Lecture notes: a nanobody on the strand and loop face of a Nudix protein

The surface covered here is a mixed patch built from strands and the loops beside them. Small polar side chains lie at one edge, greasy leucines sit near the middle, and charged residues are close by. The target is a MutT/Nudix family protein from Vibrio, a member of a family best known for hydrolysing nucleoside diphosphate derivatives. The binder is a nanobody, a single antibody domain that meets its target mainly through three loops, CDR1, CDR2 and CDR3. Every structure, contact, gain, loss and tie described below is a computational estimate, not a laboratory measurement.

Target sequence: MKHLSKAIVVQDGKVLVQETVKSSSGAKVIDFPLGRVSDNESATDAARKLIVESDSNNVQHAATFSGVNEKGGRTYYAIFKADAQVKLKLAQSDMPESTRWVAPKDLPLNDFYAEDIDFIKTHLPQYS

Starting binder sequence: QVQLVESGGGLVQAGGSLRLSCAASGNIYFINAMGWYRQTPGSQRELVATIEVNDGGEAGNTNYVDSVKGRFTISGDNAKNTVYLQMSSLKPEDTAVYYCNLKLIDLHDEETYEYWGQGTQVTVSS

The two are predicted to dock like this:
């Protein structure tokens, strides 16, 4: 069973999200940047690889949480705090219109994958 | 909504060269493989070349159909989600519509999804 890691990037009271679609249905969904955890790396390091910075010292890891996903593996949520002046790019995508910054209170929870809702409600507010 | 955009086709004399490009855009989570296929009227689409991506997301093994080995080279640019086919020593039998192919794995359901471009014509005159 493969494990997943999501990069939770917080800046100026907002979190970075991606507007995407489910491959199975084409239905719109909101997600965080996401990658597989390789056998020889931590979930936090896997998530850090998803972030491209203008300066490598401007993003600091704050915490990592996890939960069991519906496939029986674990999804990790690695939280990184970025200085308000840092412009970040994601390593996976050059589509800026698919990403946006949202305050946690404004996140449309019903548009996320169901497994992410507990993390968003329980842990994310402490770090934004 | 993955899109594949092919370019670089055209008319060329036998012995000449062409470079095909295919850029993938949209929600590209985990690319399993990219490649090129070709088809002539009345025939099934045949594999030309593929480039596989390993578990770490880096370009891995390449595979070619025997008829193009030594003449065609597939390569990728992961930063641009782009695959190239460098075609050299072209022969009239290379004349076909060339299609870009993308296989990706959606990490949420672990299923493989396959996407095709619209094709670009390559015509090799004798």
């Amino acid at each position: 069973m493969k494990h997943l890691s999501k990069a939770i990037v917080v800046q100026d009271g907002k979190v970075l999200v991606q507007e995407t679609v489910k491959s199975s249905s084409g239905a719109k969904v909101i997600d965080f940047p996401l990658g597989r955890v390789s056998d020889n790396e931590s979930a936090t390091d896997a998530a850090r690889k998803l972030i491209v910075e203008s300066d490598s010292n401007n993003v600091q890891h704050a915490a990592t949480f996890s939960g069991v996903n519906e496939k029986g593996g674990r999804t990790y949520y690695a939280i990184f705090k970025a200085d308000a002046q840092v412009k970040l790019k994601l390593a996976q995508s050059d589509m800026p219109e698919s990403t946006r910054w949202v305050a946690p209170k404004d996140l449309p929870l019903n548009d996320f994958y169901a497994e992410d809702i507990d993390f968003i409600k329980t842990h994310l507010p402490q770090y934004s | 909504q993955v899109q594949l955009v092919e370019s670089g086709g055209g008319l060329v004399q036998a012995g000449g060269s062409l470079r095909l490009s295919c850029a993938a855009s949209g929600n590209i989570y985990f690319i399993n493989a990219m490649g090129w296929y070709r088809q002539t009227p009345g025939s099934q689409r045949e594999l030309v070349a593929t480039i596989e991506v390993n578990d770490g997301g880096e370009a891995g093994n390449t595979n070619y159909v025997d008829s193009v080995k030594g003449r065609f080279t597939i390569s990728g640019d992961n930063a641009k989600n782009t695959v190239y086919l460098q075609m050299s020593s072209l022969k009239p039998e290379d004349t076909a519509v060339y299609y870009c192919n993308l296989k990706l794995i959606d990490l949420h359901d672990e299923e493989t999804y396959e996407y095709w471009g619209q094709g670009t014509q390559v015509t090799v005159s004798s």

Residues are numbered sequentially along each chain as shown, so binder numbers do not follow a standard antibody scheme.

In the starting model, CDR3 does most of the work. The binder's Asp106 hydrogen-bonds to the side chain and backbone of the target's Ser23. Leu107 lies against the target's Leu4, Leu34, Gly35 and Arg36. His108 hydrogen-bonds to the target's Asp31 and Tyr113 and also rests on Leu34. The binder's own Tyr113 covers the target's Ser23 and Ser24. From CDR1, Asn27 hydrogen-bonds to the target's Thr20. This design is the first incumbent, and each variant is compared with the incumbent of its moment.

Variant 1. Two CDR3 edits are made together: histidine 108 to isoleucine and tyrosine 113 to leucine. The histidine holds the target's Asp31 and Tyr113 by hydrogen bonds, while the binder's tyrosine covers Ser23 and Ser24. The variant comes out behind in the prediction, and the incumbent stays. The model gives no dependable placement for the new side chains. A likely reason is that isoleucine cannot hydrogen-bond as histidine does, but the two edits are not separated.

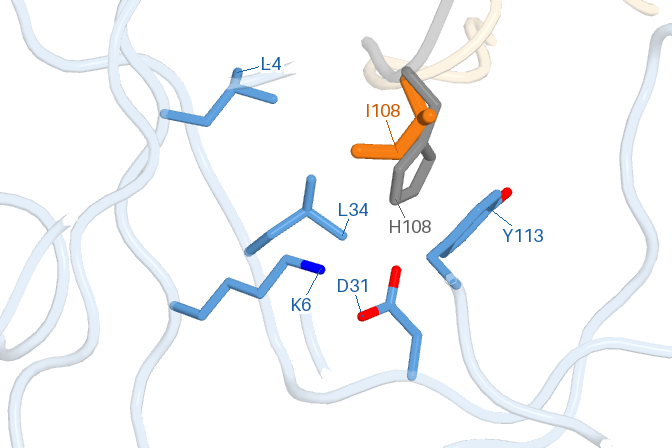
Close-up of histidine 108 to isoleucine, with the old side chain gray, the new one orange and the target's Lys6, Asp31, Leu34 and Tyr113 among the residues in blue. The close-ups each come from a single predicted structure, whose polar contacts are dashed; some don't hold up in repeat predictions, and the text doesn't count them.

Variant 2. Here tyrosine 29 to isoleucine, in CDR1, joins histidine 108 to tyrosine, in CDR3. Tyr29 makes only slight contact with the target's Asp31 and Gln92; His108 has the hydrogen bonds and leucine contact already described. The modelled interaction gets weaker, so the starting design remains the incumbent. No reliable new contacts can be read. Tyrosine can still hydrogen-bond, but it is larger than histidine, so size may be part of the problem at 108. The change at 29 could also contribute.

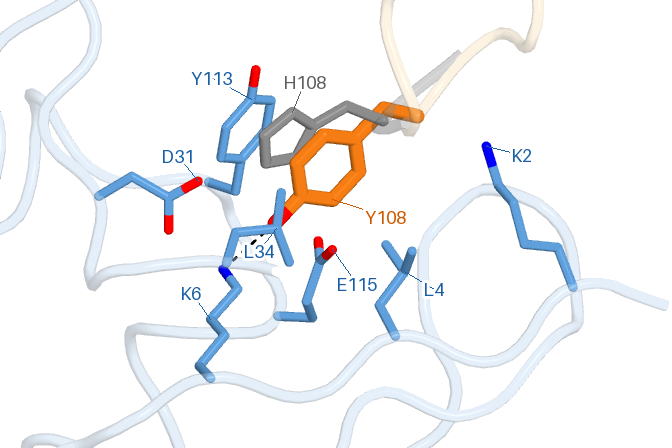
Close-up of histidine 108 to tyrosine, with the target's Asp31, Leu34, Tyr113 and Glu115 among the residues drawn.

Variant 3. The edits are isoleucine 28 to methionine and aspartate 106 to glutamine. Ile28, in CDR1, just grazes the target's Gln92. Asp106, in CDR3, hydrogen-bonds to both the side chain and the backbone of Ser23. Computed binding goes down, and the incumbent is kept. The new arrangement is unresolved in the model. Glutamine is polar but longer than aspartate and uncharged, which may upset the fit against Ser23; the methionine edit clouds that reading.

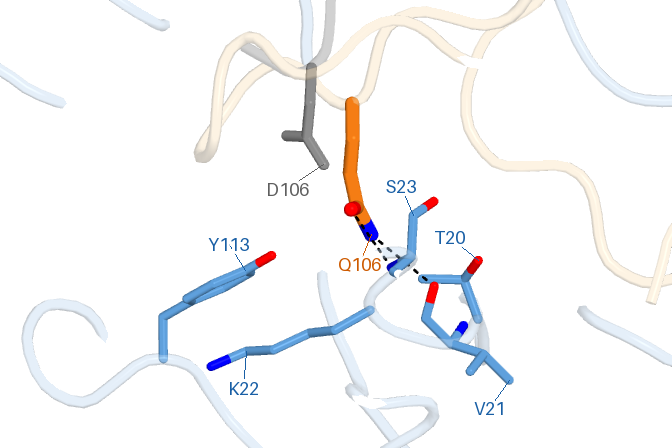
Close-up of aspartate 106 to glutamine, with the target's Thr20, Val21, Lys22, Ser23 and Tyr113.

Variant 4. Glycine 26 to leucine adds bulk in CDR1, where the glycine has only a faint contact with the target's Met95. Alongside it, tyrosine 113 to glutamine replaces the aromatic ring resting on Ser23 and Ser24. This variant also falls behind in the prediction, leaving the incumbent unchanged. Its contacts cannot be trusted in detail. Glutamine lacks the broad ring of tyrosine, which may cost coverage of the serines, though the added leucine may matter just as much.

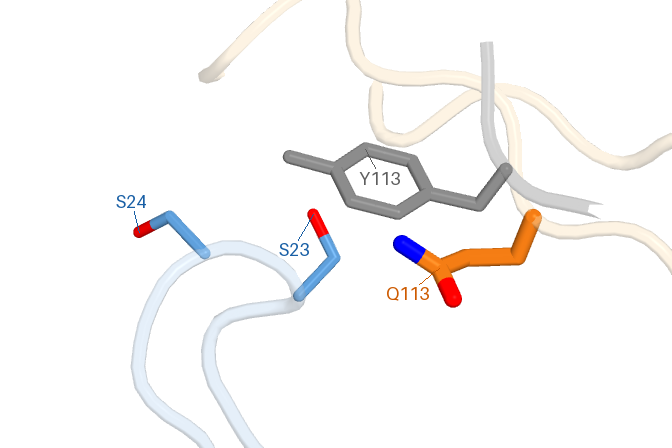
Close-up of tyrosine 113 to glutamine, with the target's Ser23 and Ser24.

Variant 5. Tyrosine 29 to threonine shortens a side chain that lightly meets the target's Asp31 and Gln92. Leucine 107 to isoleucine changes the shape, but not the greasy character, of the residue lying on Leu4, Leu34, Gly35 and Arg36. The computed result is worse than the incumbent, which carries on. The model does not settle the new side chains. Since isoleucine is about as hydrophobic as leucine, shape may matter at 107, but the threonine edit could equally be responsible.

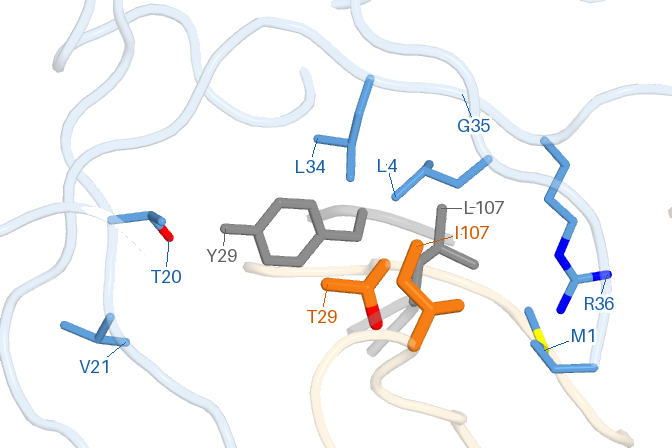
Close-up of leucine 107 to isoleucine and tyrosine 29 to threonine, with the target's Leu4, Thr20, Leu34, Gly35 and Arg36 among the residues drawn.

Variant 6. Three edits arrive at once: asparagine 27 to leucine, aspartate 106 to leucine and leucine 107 to serine. The originals hydrogen-bond to Thr20, hydrogen-bond to Ser23, and cover the target's leucine patch, in that order. The modelled interaction weakens, and the incumbent is retained. No firm contacts replace the old ones. The edits put greasy side chains where polar ones had partners and a small polar one on the greasy patch, a plausible mismatch, though no single edit can be blamed.

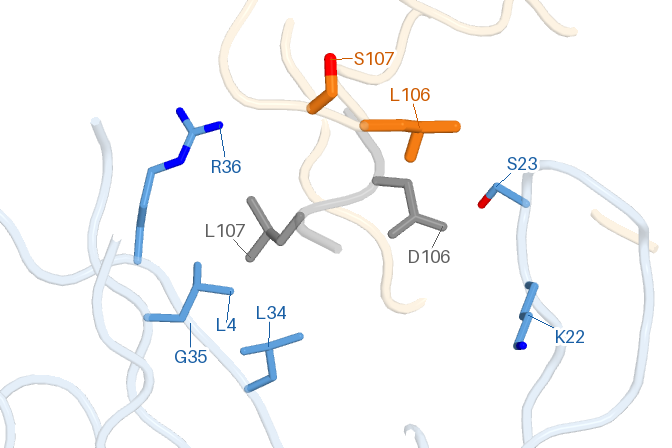
Close-up of leucine 107 to serine and aspartate 106 to leucine, with the variant laid onto the earlier design's pose and the target's Leu4, Ser23, Leu34 and Arg36 among the residues drawn.

Variant 7. A single edit, histidine 108 to leucine, tests this position alone. The histidine hydrogen-bonds to the target's Asp31 and Tyr113 and touches Leu34. Leucine comes out behind in the prediction, so histidine stays. The leucine's own contacts remain unclear. It could in principle suit the nearby Leu34, but it cannot hydrogen-bond through its side chain, and that loss is the likely cost.

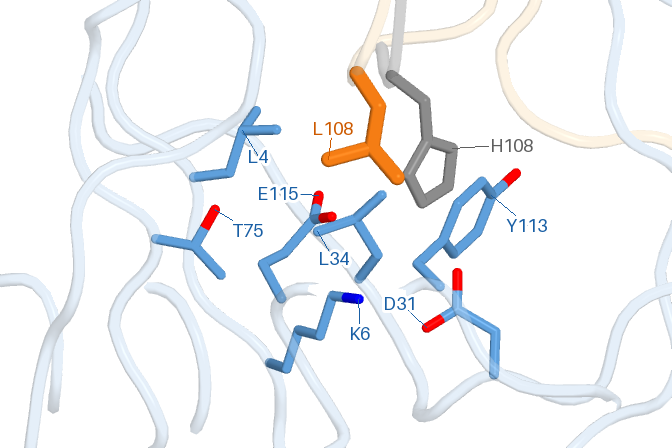
Close-up of histidine 108 to leucine, with the target's Asp31, Leu34, Thr75 and Tyr113 among the residues drawn.

Variant 8. Glycine 26 to leucine appears again, now with histidine 108 to valine. As before, Gly26 has a marginal contact with Met95, and His108 bridges to Asp31 and Tyr113. Computed binding drops, and the incumbent holds its place. The model offers no settled view of either new residue. Valine, like leucine, cannot replace the histidine's hydrogen bonds, which probably contributes; the share due to position 26 is unknown.

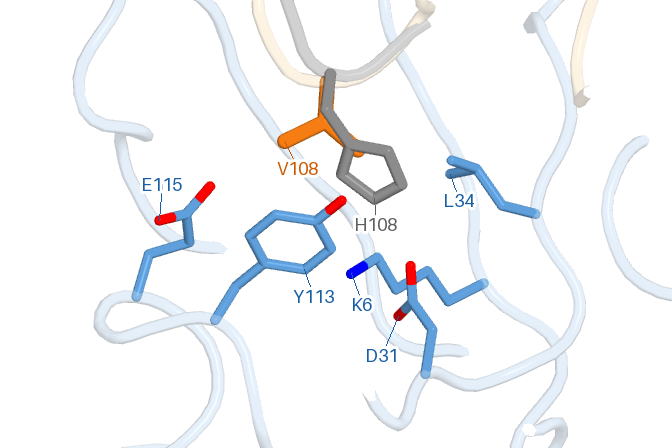
Close-up of histidine 108 to valine, with the target's Lys6, Asp31, Leu34, Tyr113 and Glu115.

Variant 9. The edits are asparagine 27 to aspartate, aspartate 106 to tyrosine and leucine 107 to aspartate. They alter the Thr20 contact, the Ser23 hydrogen bonds and the leucine patch together. The prediction places the variant below the incumbent, which is unchanged. Again, the new contacts are not resolved. A charged aspartate is a poor match for the target's Leu4 and Leu34, a likely part of the loss, but three edits at once prevent a clean assignment.

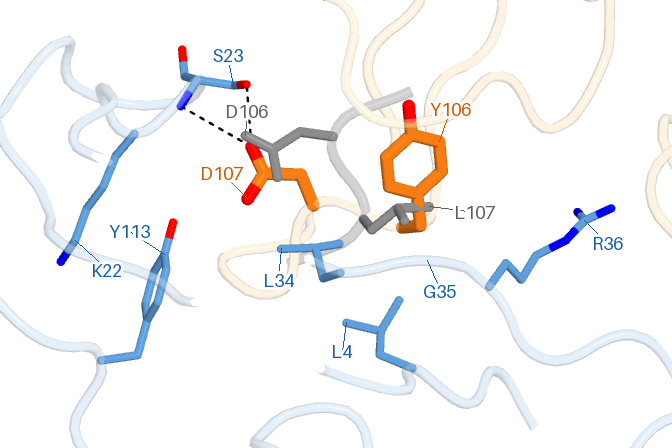
Close-up of leucine 107 to aspartate and aspartate 106 to tyrosine, with the target's Leu4, Ser23, Leu34, Arg36 and Tyr113 among the residues drawn.

Variant 10. Attention moves to CDR2, with valine 53 to isoleucine and glycine 56 to tyrosine. Neither original residue has a lasting contact with the target. The variant comes out ahead in the prediction and becomes the new incumbent, carrying both edits. Tyr56 now lies against the target's Lys49 and Leu50, while Ile53 still touches nothing steadily. The whole pose shifts: Asn27 meets Val21, Phe30 meets Leu34, and the side chain of Asp55 hydrogen-bonds to the backbone of Arg36. The large aromatic ring probably helps by covering surface that glycine could not reach, although the pair was not split.

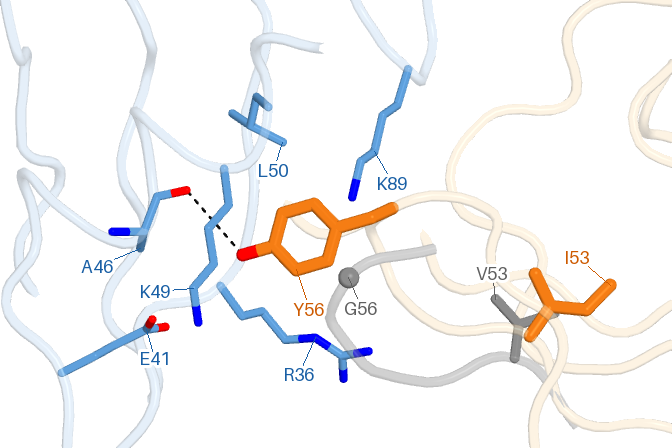
Close-up of glycine 56 to tyrosine and valine 53 to isoleucine, with the old binder laid onto the new pose and the target's Arg36, Ala46, Lys49 and Leu50 among the residues drawn.

Variant 11. On this new incumbent, glutamate 58 to lysine reverses a charge in CDR2. Glu58 forms a salt bridge with the target's Lys89. Computed binding is essentially unchanged, and the incumbent, still with Glu58, is kept. Lys58 has no steady partner, as expected when like charges face each other. Tyr56 gains contact with the target's Ala91, while the binder's Tyr113 loses Ser24. These small exchanges may offset the missing salt bridge.

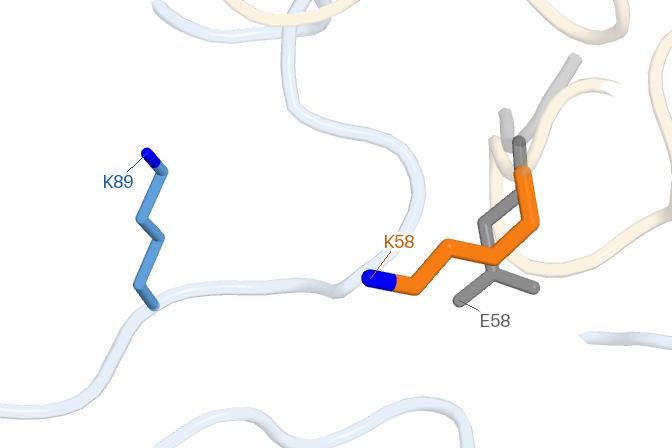
Close-up of glutamate 58 to lysine, with the target's Lys89.

Variant 12. Two tryptophans are introduced: glutamate 58 to tryptophan and isoleucine 105 to tryptophan. Glu58 pairs with Lys89, and Ile105, in CDR3, only brushes the target's Arg36. The modelled interaction becomes much weaker, a large setback, and the incumbent stays. Neither tryptophan has a dependable placement. Such bulk may not fit beside the CDR3 contacts, but the pair leaves open which edit does the damage.

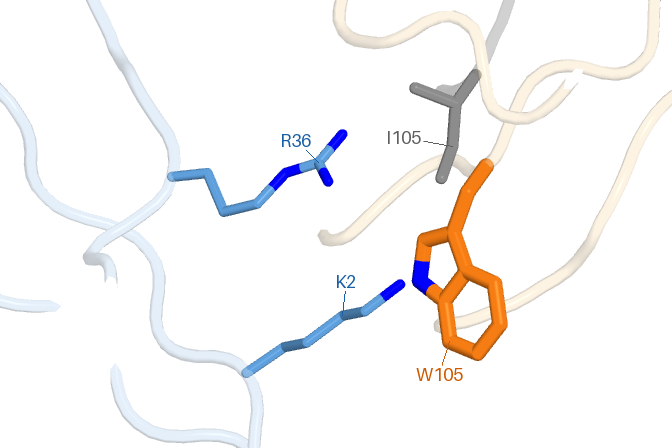
Close-up of isoleucine 105 to tryptophan, with the target's Lys2 and Arg36.

Variant 13. Three edits are combined: tyrosine 29 to glycine, glutamate 58 to lysine and leucine 104 to glutamine. In the incumbent's shifted pose, Tyr29 rests on the target's Thr20, Glu58 pairs with Lys89, and Leu104 makes marginal contact with Ser23. The predicted interaction gets stronger, and all three edits pass into the new incumbent. Gln104 now hydrogen-bonds to Ser23, a polar match that leucine could not offer. Gly29 has only a trace of contact with Met95, Lys58 has none that lasts, and Phe30 gains Gln92. Because lysine 58 alone was neutral, the gain more likely involves position 29, position 104 or both.

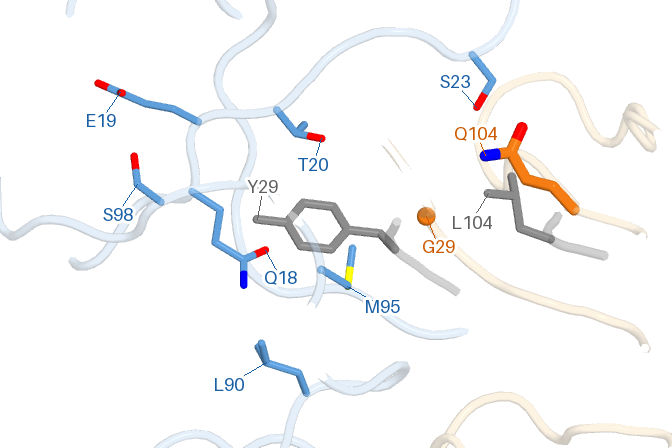
Close-up of tyrosine 29 to glycine and leucine 104 to glutamine, with the target's Glu19, Thr20, Ser23 and Met95 among the residues drawn.

Variant 14. Isoleucine 53 to histidine revisits a CDR2 position whose side chain has no steady target contact. The variant comes out behind in the prediction, and Ile53 remains in the incumbent. Histidine has no lasting contact either, so the contacts do not explain the loss.

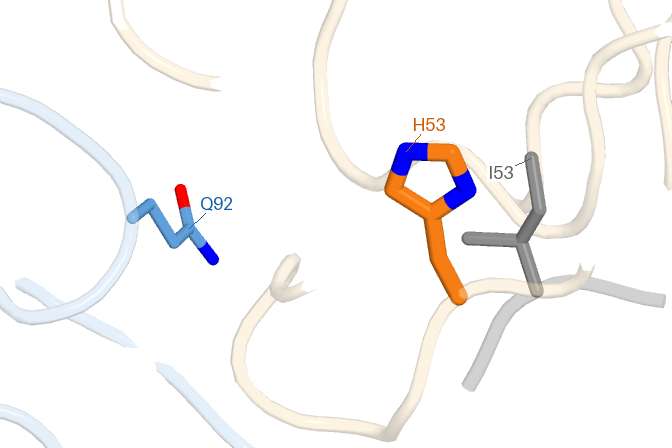
Close-up of isoleucine 53 to histidine, with the target's Gln92.

Variant 15. In CDR3, isoleucine 105 to alanine is paired with glutamate 110 to aspartate. Ile105 brushes Arg36; Glu110 hydrogen-bonds to the backbone of the target's Lys2 and lies along that residue. Computed binding goes down, and the incumbent is unchanged. Ala105 has no steady contact, and Asp110 only skims Lys2 and Lys71. The backbone hydrogen bond from Asp109 to Lys71 also disappears. Aspartate has the same charge as glutamate but is shorter, so lost reach is a plausible cause, with alanine 105 a possible partner in the loss.

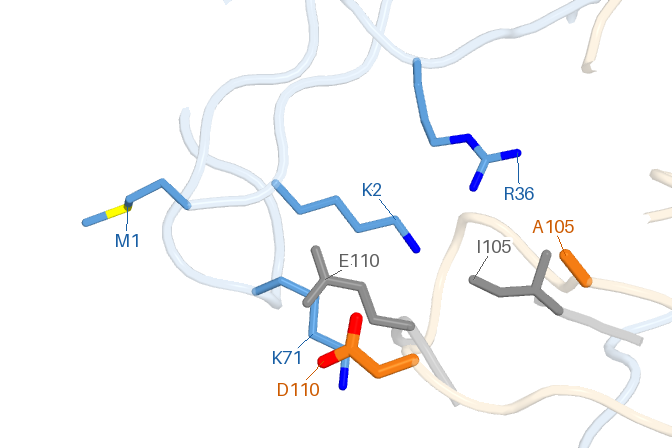
Close-up of glutamate 110 to aspartate and isoleucine 105 to alanine, with the target's Met1, Lys2, Arg36 and Lys71.

Variant 16. Two neighbouring CDR2 edits follow: asparagine 54 to aspartate and glycine 57 to alanine. Neither original side chain touches the target steadily. The variant moves ahead in the prediction, and both edits enter the new incumbent. Ala57 now meets the target's Gln92 and Ser93, while Asp54 still has no steady contact. Elsewhere Asn32 hydrogen-bonds to Arg36, Asp55 meets Gly35, and His108 gains a hydrogen bond to Lys6. In exchange, His108 leaves Leu34 and Asp109 loses its bond to Lys71. Alanine's small added surface may help, but the contribution of aspartate 54 is not isolated.

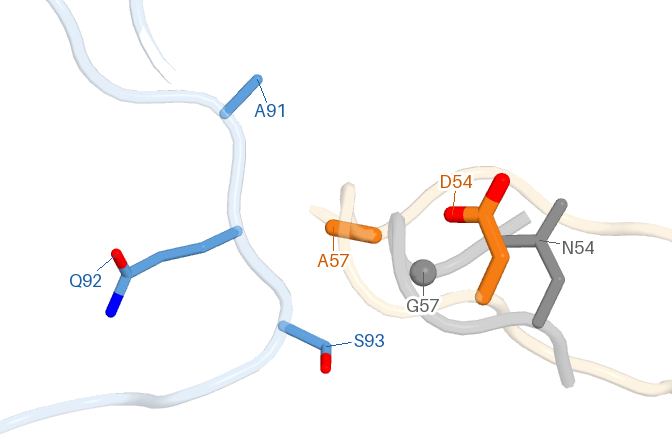
Close-up of glycine 57 to alanine and asparagine 54 to aspartate, with the target's Ala91, Gln92 and Ser93.

Variant 17. Threonine 112 to glutamate is a single CDR3 edit at a residue with no steady target contact. Computed binding goes up, and the edit is carried forward. Glu112 has no steady contact of its own, so the modelled contacts give no direct reason for the gain.

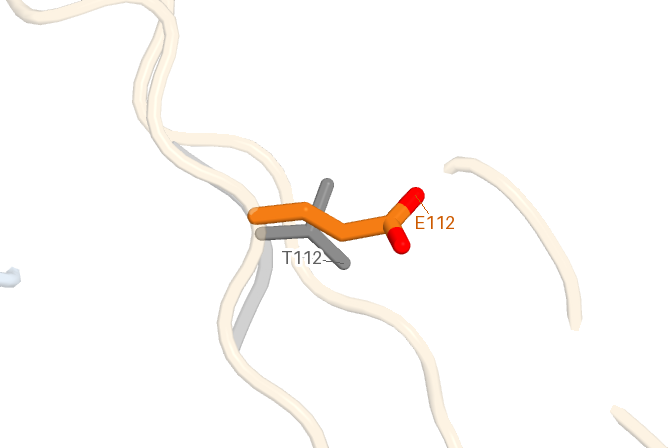
Close-up of threonine 112 to glutamate, with no target residue close enough to be drawn.

The last variant is the overall best, and the prediction places it far ahead of the starting design. It combines isoleucine 53, tyrosine 56, glycine 29, lysine 58, glutamine 104, aspartate 54, alanine 57 and glutamate 112.

Final binder sequence: QVQLVESGGGLVQAGGSLRLSCAASGNIGFINAMGWYRQTPGSQRELVATIEIDDYAKAGNTNYVDSVKGRFTISGDNAKNTVYLQMSSLKPEDTAVYYCNLKQIDLHDEEEYEYWGQGTQVTVSS

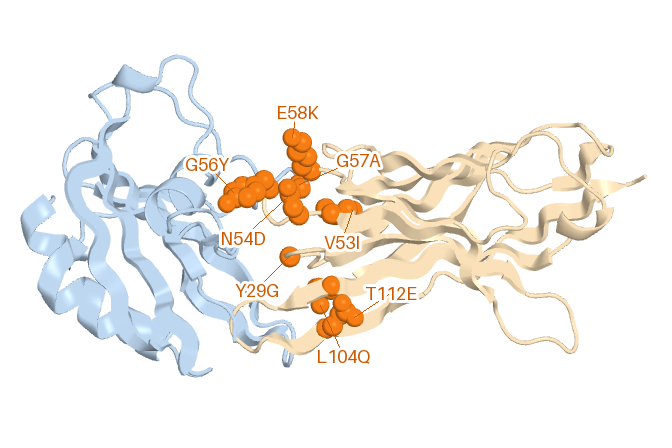
The whole final complex, with the target pale blue, the binder pale orange and the side chains that differ from the start shown as orange spheres.

What this target wants from a binder, as far as the predictions go, is a CDR3 that matches each part of the patch. They favor aspartate at 106 for the target's Ser23, and leucine at 107 for Leu4, Leu34, Gly35 and Arg36. Every replacement tried at these two positions falls behind, though always alongside other edits. Histidine at 108 has firmer support: leucine fails there as a single edit, and isoleucine, valine and tyrosine fail in combinations. In the final model this histidine hydrogen-bonds to Lys6, Asp31 and Tyr113 of the target.

At the edges, the predictions favor an aromatic residue at 113 over the target's Ser23 and Ser24, a polar glutamine at 104 for Ser23, and a glutamate at 110 long enough to reach Lys2. In CDR2, a large aromatic residue at 56 covers Lys49, Leu50 and Ala91, and a small alanine at 57 meets Gln92 and Ser93. Asp55, never edited, forms a modelled salt bridge with Arg36. All of these except Asp55 were tested only in company, so their separate worth remains uncertain.

The predictions advise against greasy replacements for His108, and they give reason for caution about polar or charged replacements for Leu107 and about tryptophan at 58 or 105. They also show that a visible contact is not the whole story. Replacing the salt-bridging Glu58 with lysine changes little, whereas positions 53 and 112 affect the prediction without touching the target steadily.